A glutamate, an acidic residue on a helix beside a patch of aromatic and aliphatic side chains, marked the site on the target, an SCP2 domain-containing protein from Alphaproteobacteria. The binder was a nanobody (VHH). All structures and binding outcomes described here were computed, and none was measured in an experiment.

Target sequence: MPSTEILDALNADPSVQRRLRFANCVFRIETGGDCWLLALQGGKVAPAPADAAADVTIRIAPEAWAAFQQPVPPPGCHDIYAMAETGRADVSGDFLTLFRYSYVLKDILQQLATGRMFG

Starting nanobody: DVQLVESGGGLVQPGGSLRLSCAASGRTSNIFVIGWFRQAPGKAREFVVAINFLGRIYDAVSLEGRFTISRDNAKNTVYLQINSLRPEDTAVYYCASSLRWLSRNDDFVKRMDYWGQGTLVTVSS

Residues were numbered sequentially along each chain, without an antibody numbering scheme. In the starting model the glutamate, target Glu85, met Arg56 of the binder's CDR2 loop and Trp101 of its CDR3 loop. CDR1 lay along target residues Val91 to Leu96, and binder Arg100 and Arg111 formed salt bridges with target Asp90. Each step edited the current lead, meaning the best design up to that point.

Step 1 made the edit Asn30Thr in CDR1, and the design was predicted to bind more tightly than the start. Asn30 had rested against target Gly93, whereas the threonine only grazed Gly93 and Phe95. These lighter contacts did not explain the gain. The Thr30 design became the current lead.

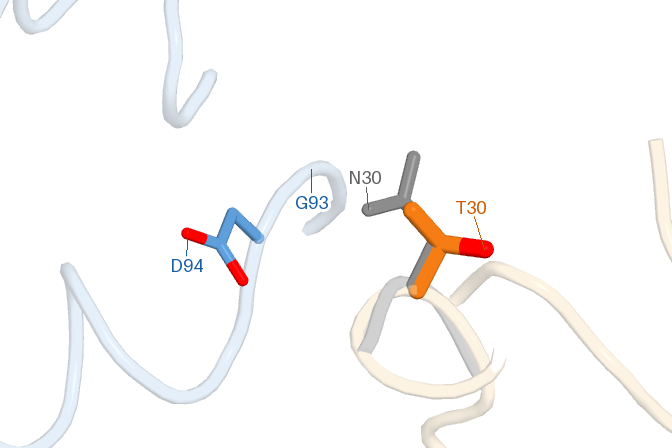
Asn30Thr beside target Gly93 and Asp94, with the old side chain in gray, the new one in orange and the target's residues in blue. Each close-up shows one of several predicted models, with close polar atoms joined by dashes; the discussion ignores those that don't recur across predictions.

Step 2 tried Asn52Lys in CDR2, which left the nanobody far less likely to bind, by the model. The asparagine had made only glancing contact with target Glu85, and with lysine the binder could not be placed reliably on the target. A positive charge near a glutamate looked complementary, but the longer side chain may have lacked room. Asn52 stayed.

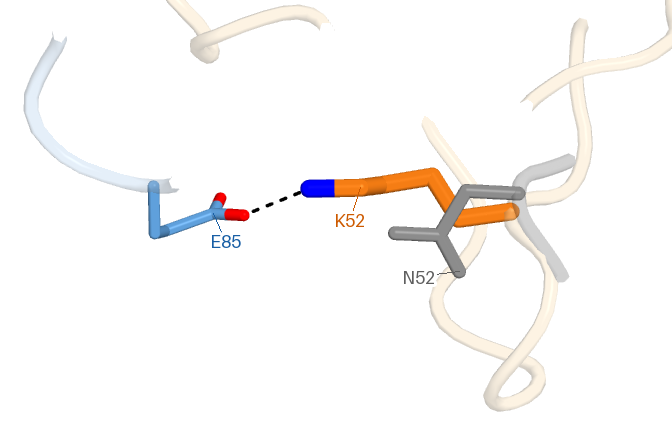
Asn52Lys, shown with target Glu85.

In step 3, Trp101Leu in CDR3 gave a much lower predicted affinity. The tryptophan had packed against target Tyr81, Ala84, Glu85, Val91 and Leu98, with a hydrogen bond to Glu85 and a backbone hydrogen bond to Val91. Leucine kept only the Ala84 contact and the backbone bond. It offered neither the breadth of an indole ring nor its NH donor, which probably accounted for the loss. New contacts from binder Phe53 to target Tyr81 and from binder Ser103 to target Glu85 did not compensate, and Trp101 was retained.

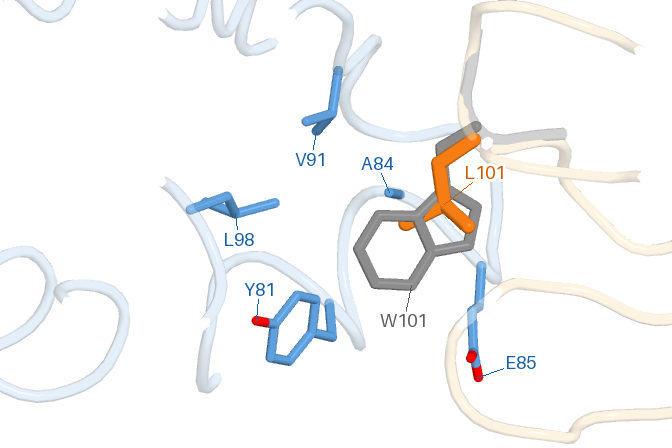
Trp101Leu among target Tyr81, Ala84, Glu85, Val91 and Leu98.

Step 4 paired Leu54Ile in CDR2 with Ser103Met in CDR3, and the result was predicted to bind far more weakly. Leu54 had lain against target Tyr81 and Phe99, while isoleucine, branched closer to the backbone, merely brushed Tyr81 and Glu85. Methionine kept the serine's contact with target Thr86 and added Gly87, and binder Thr30 settled against target Gly93. Either the lost packing on the aromatic rings or the added bulk at position 103 could have been responsible. Both edits were dropped.

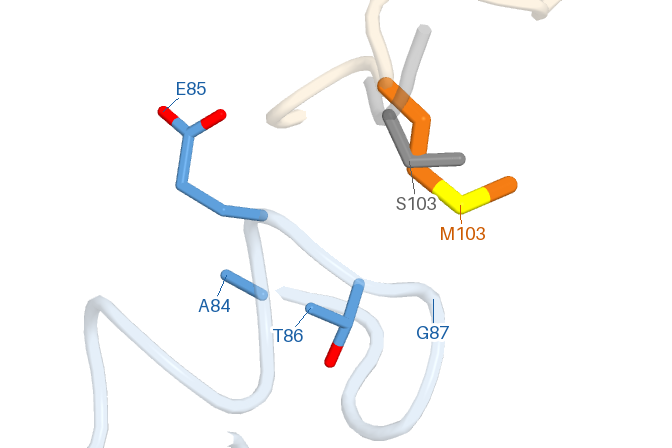
Ser103Met next to target Ala84, Glu85, Thr86 and Gly87.

Step 5 introduced Thr30Asp in CDR1. By the model, this design was much less likely to bind than the current lead. The threonine had lightly touched target Gly93 and Phe95, but the aspartate variant yielded no dependable model of the complex. Repulsion from nearby target Asp94 was a plausible cause, though there were no contacts to check it against. Thr30 remained.

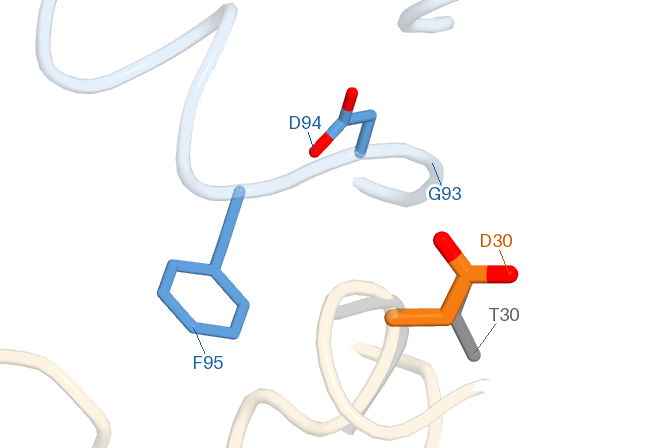
Thr30Asp near target Gly93, Asp94 and Phe95.

Step 6 combined Thr28Ile and Ser29Thr in CDR1, and predicted affinity was higher. Position 28 only skimmed target Phe95, before and after. Thr29 preserved the serine's hydrogen bond to target Asp94, its backbone hydrogen bond with Phe95 and its packing against Leu96, and it also packed against Phe95. The extra methyl group may have added nonpolar contact while sparing the hydroxyl, although neither edit was tested alone. Both were carried into the current lead.

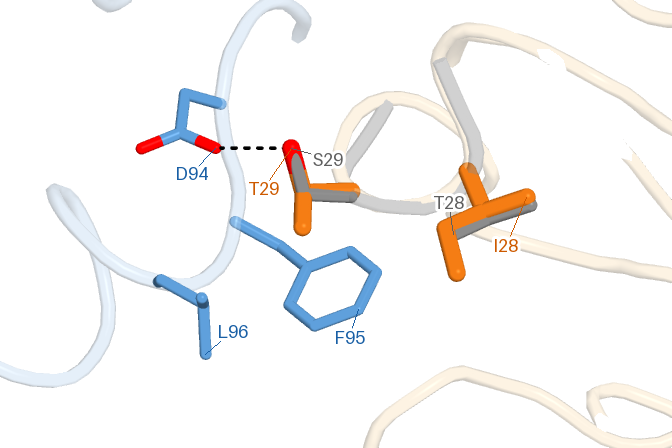
Ser29Thr and Thr28Ile alongside target Asp94, Phe95 and Leu96.

With Phe32Ile in CDR1 and Arg56Lys in CDR2, the step 7 design was predicted to bind much more weakly. Phe32 had spanned target Val91, Ser92, Gly93, Phe95 and Leu98. Isoleucine reached only Phe95, and binder Thr29 lost its packing on that same residue. Lys56 kept both the arginine's packing and its salt bridge with target Glu85. The contacts therefore pointed to the missing ring, but this step could not separate the edits, and neither was kept.

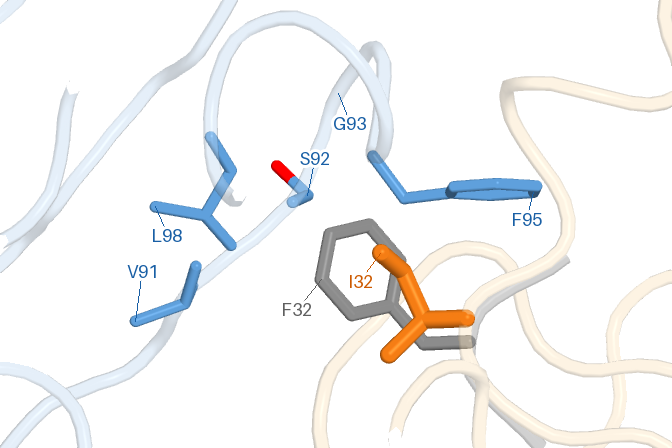
Phe32Ile with target Val91, Ser92, Gly93, Phe95 and Leu98.

Step 8 tested Ser103Leu in CDR3, and predicted affinity was lower. The serine had sat against target Thr86. Leucine met Glu85 and Gly87 instead, and binder Trp101 lost its contact with target Leu98. A larger residue here may have disturbed the seating of the loop, a reading also compatible with the methionine in step 4. The current lead kept Ser103.

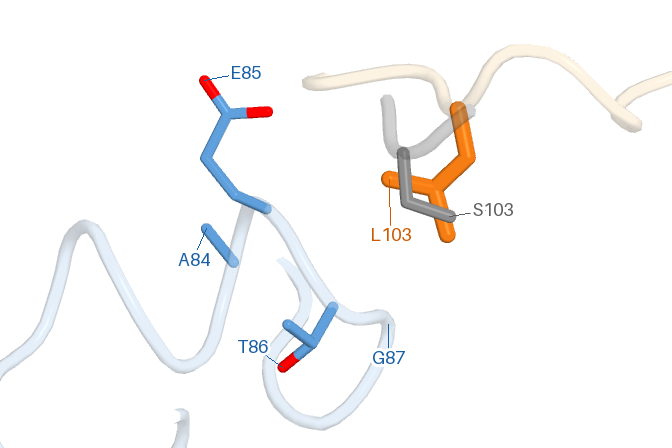
Ser103Leu beside target Ala84, Glu85, Thr86 and Gly87.

Step 9, Phe53Val in CDR2, made the nanobody more likely to bind, by the model. The phenylalanine had packed against target Phe95, while valine contacted both Phe95 and Phe99. Binder Trp101 also reached target Phe99, although binder Leu54 lost its contact with target Tyr81. The smaller hydrophobic side chain seemed to let the binder fit more closely around the target's phenylalanines. Val53 joined the current lead.

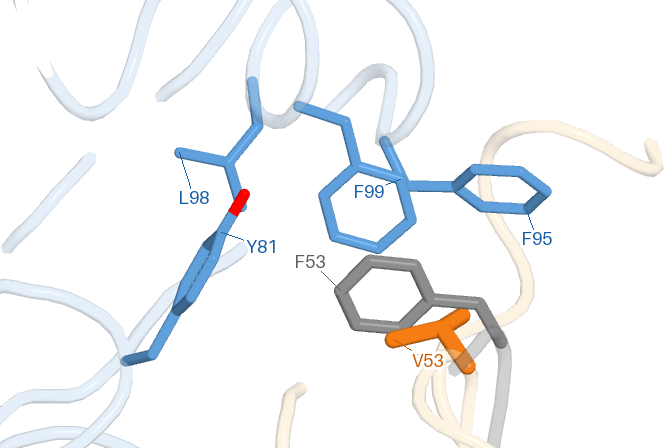
Phe53Val among target Tyr81, Phe95, Leu98 and Phe99.

In step 10, Arg100Ile in CDR3 left predicted affinity essentially unchanged. In the current lead the arginine no longer made its starting salt bridge and only grazed target Asp90, Val91 and Ser92. Isoleucine packed against Asp90, while binder Trp101 lost contact with target Phe99. Tolerance of so different a side chain suggested that the arginine contributed little by this stage. With no gain to show, the edit was not adopted.

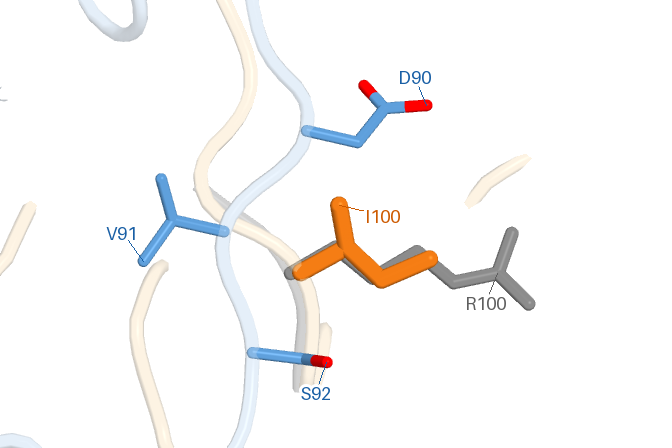
Arg100Ile near target Asp90, Val91 and Ser92.

Step 11 made the edit Thr30Pro in CDR1, and the design was far less likely to bind, by the model. In place of the threonine's faint contacts with target Gly93 and Phe95, there was no trustworthy bound arrangement to inspect. Proline, with its restricted backbone and missing amide hydrogen, may have distorted the loop that carried binder Thr29 and Phe32. The edit was discarded.

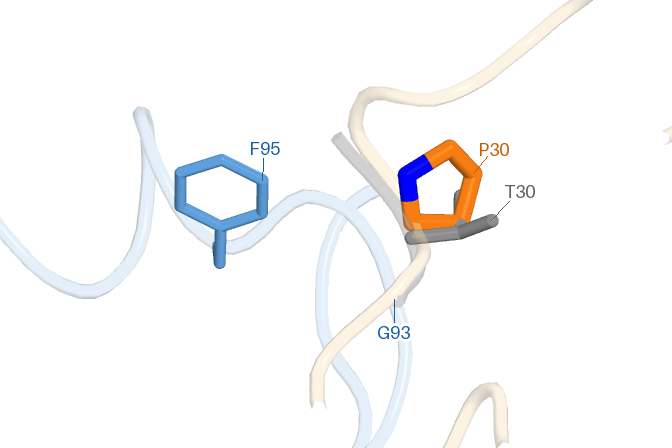
Thr30Pro, shown with target Gly93 and Phe95.

Step 12 applied Phe32Ile alone, and predicted affinity was far lower. Once more, the spread of contacts over target Val91, Ser92, Gly93, Phe95 and Leu98 shrank to Phe95. Binder Thr29 and Trp101 lost their packing on target Phe95 and Phe99, respectively, while binder Leu54 regained target Tyr81. This edit was thus enough for a large predicted loss without Arg56Lys, probably because a short, branched side chain could not cover the surface that the flat ring had. Phe32 stayed.

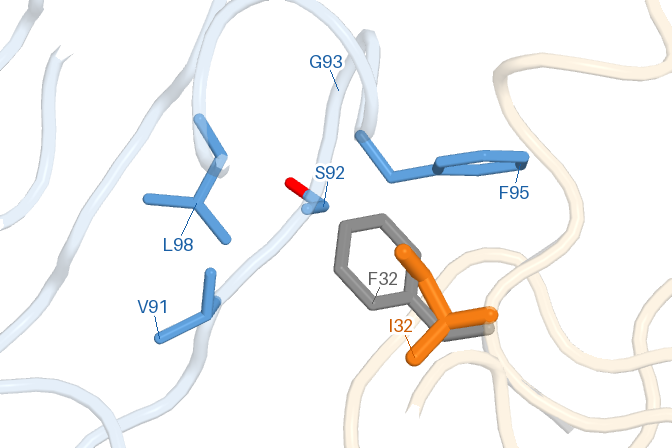
Phe32Ile facing target Val91, Ser92, Gly93, Phe95 and Leu98.

Step 13 brought together Phe32Met in CDR1 and Arg100Lys in CDR3, giving a design predicted to bind more weakly. Methionine held on to target Val91, Ser92 and Phe95 but gave up Gly93 and Leu98. Lys100 only brushed target Val91, where the arginine had also skimmed Asp90 and Ser92. Since position 100 had tolerated isoleucine, the methionine was the likelier cause, though it was not isolated. Its flexible chain may have replaced part of the ring, which would fit a milder loss than that of Phe32Ile. Neither edit went forward.

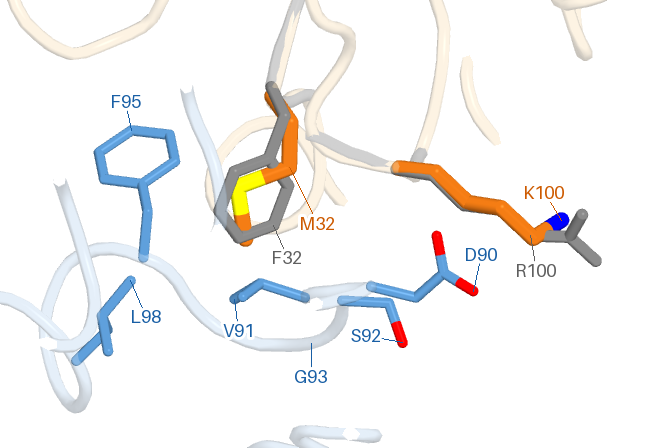
Phe32Met and Arg100Lys with target Asp90, Val91, Ser92, Gly93, Phe95 and Leu98.

After Arg56Gln in CDR2, in step 14, predicted affinity was lower. The arginine's salt bridge with target Glu85 gave way to a hydrogen bond and packing from the neutral glutamine. Binder Asn52 and Trp101 both lost the hydrogen bonds they made to Glu85 in the current lead, and Trp101 also parted from target Phe99. The positive charge may have helped hold the glutamate where its other partners could reach it. Arg56 was retained.

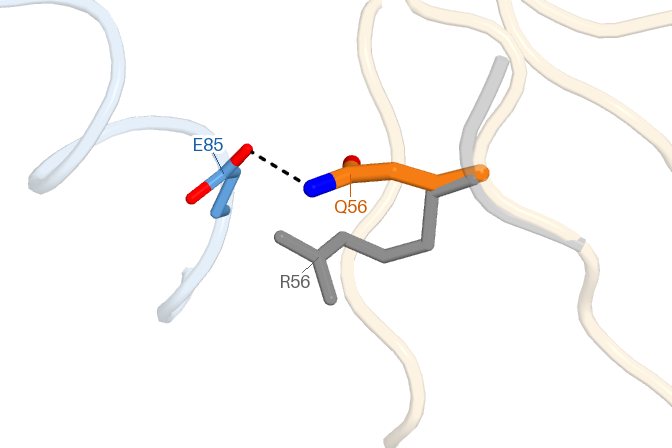
Arg56Gln next to target Glu85.

Step 15 tried Asn52Arg in CDR2, and the nanobody was predicted to bind far more weakly. Arg52 replaced the asparagine's hydrogen bond to target Glu85 with a salt bridge, but binder Arg56 lost its own bridge to that residue. Binder Trp101 lost packing on target Val91 and Phe99, while binder Thr30 gained it on target Gly93. Together with the lysine in step 2, this suggested that a long cationic side chain at position 52 crowded an already occupied site. The edit was rejected.

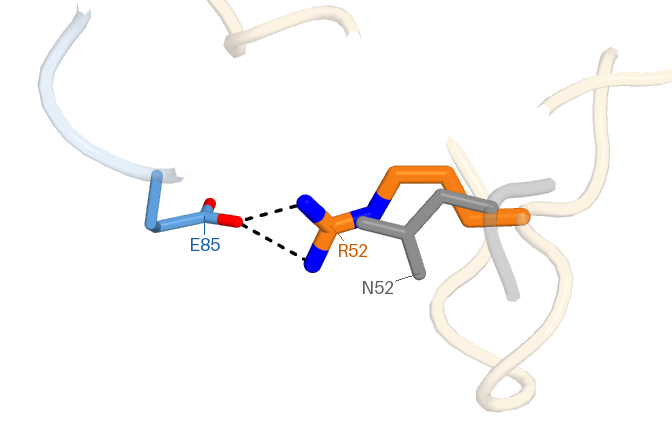
Asn52Arg beside target Glu85.

The best design overall was the one from step 9, carrying Thr28Ile, Ser29Thr, Asn30Thr and Phe53Val. It was predicted to bind far more tightly than the starting nanobody, and its interface was modeled with confidence.

Final nanobody: DVQLVESGGGLVQPGGSLRLSCAASGRITTIFVIGWFRQAPGKAREFVVAINVLGRIYDAVSLEGRFTISRDNAKNTVYLQINSLRPEDTAVYYCASSLRWLSRNDDFVKRMDYWGQGTLVTVSS

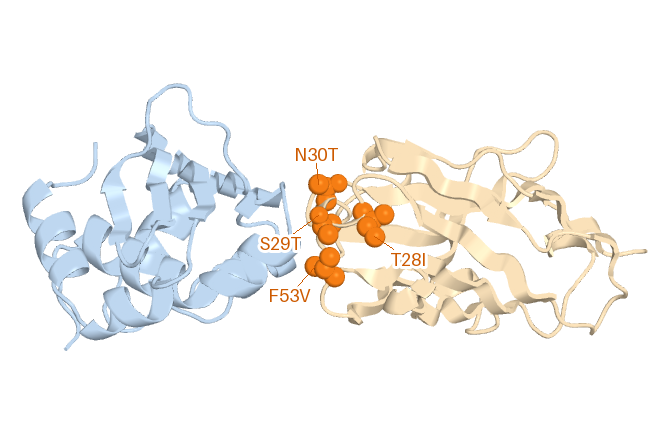
The whole final complex, with the target in pale blue, the binder in pale orange and the side chains that differ from the start as orange spheres.

Against this target, the predictions favored a binder anchored by two aromatic side chains. Binder Phe32 covered the target's surface from Val91 to Leu98, and binder Trp101 joined the hydrophobic patch to Glu85 while pairing with the backbone of Val91. Around target Glu85, they favored a positive charge at binder position 56, supported by hydrogen bonds from a compact Asn52 and from Trp101. Binder Tyr58, which was never varied, also hydrogen-bonded to that glutamate.

Elsewhere on the binder, the predictions favored a small hydrophobic valine at position 53, against target Phe95 and Phe99, and threonine at position 30. Thr29, which hydrogen-bonded to target Asp94 and Phe95, was favored as a pair with Ile28. Position 103 did best as a small serine, Leu54 was worth keeping on the limited evidence of a paired edit, and position 100 appeared not to need its charge. The changes to avoid were nonaromatic replacements at positions 32 and 101, long cationic side chains at 52, loss of the charge at 56, aspartate or proline at 30, and added bulk at 103.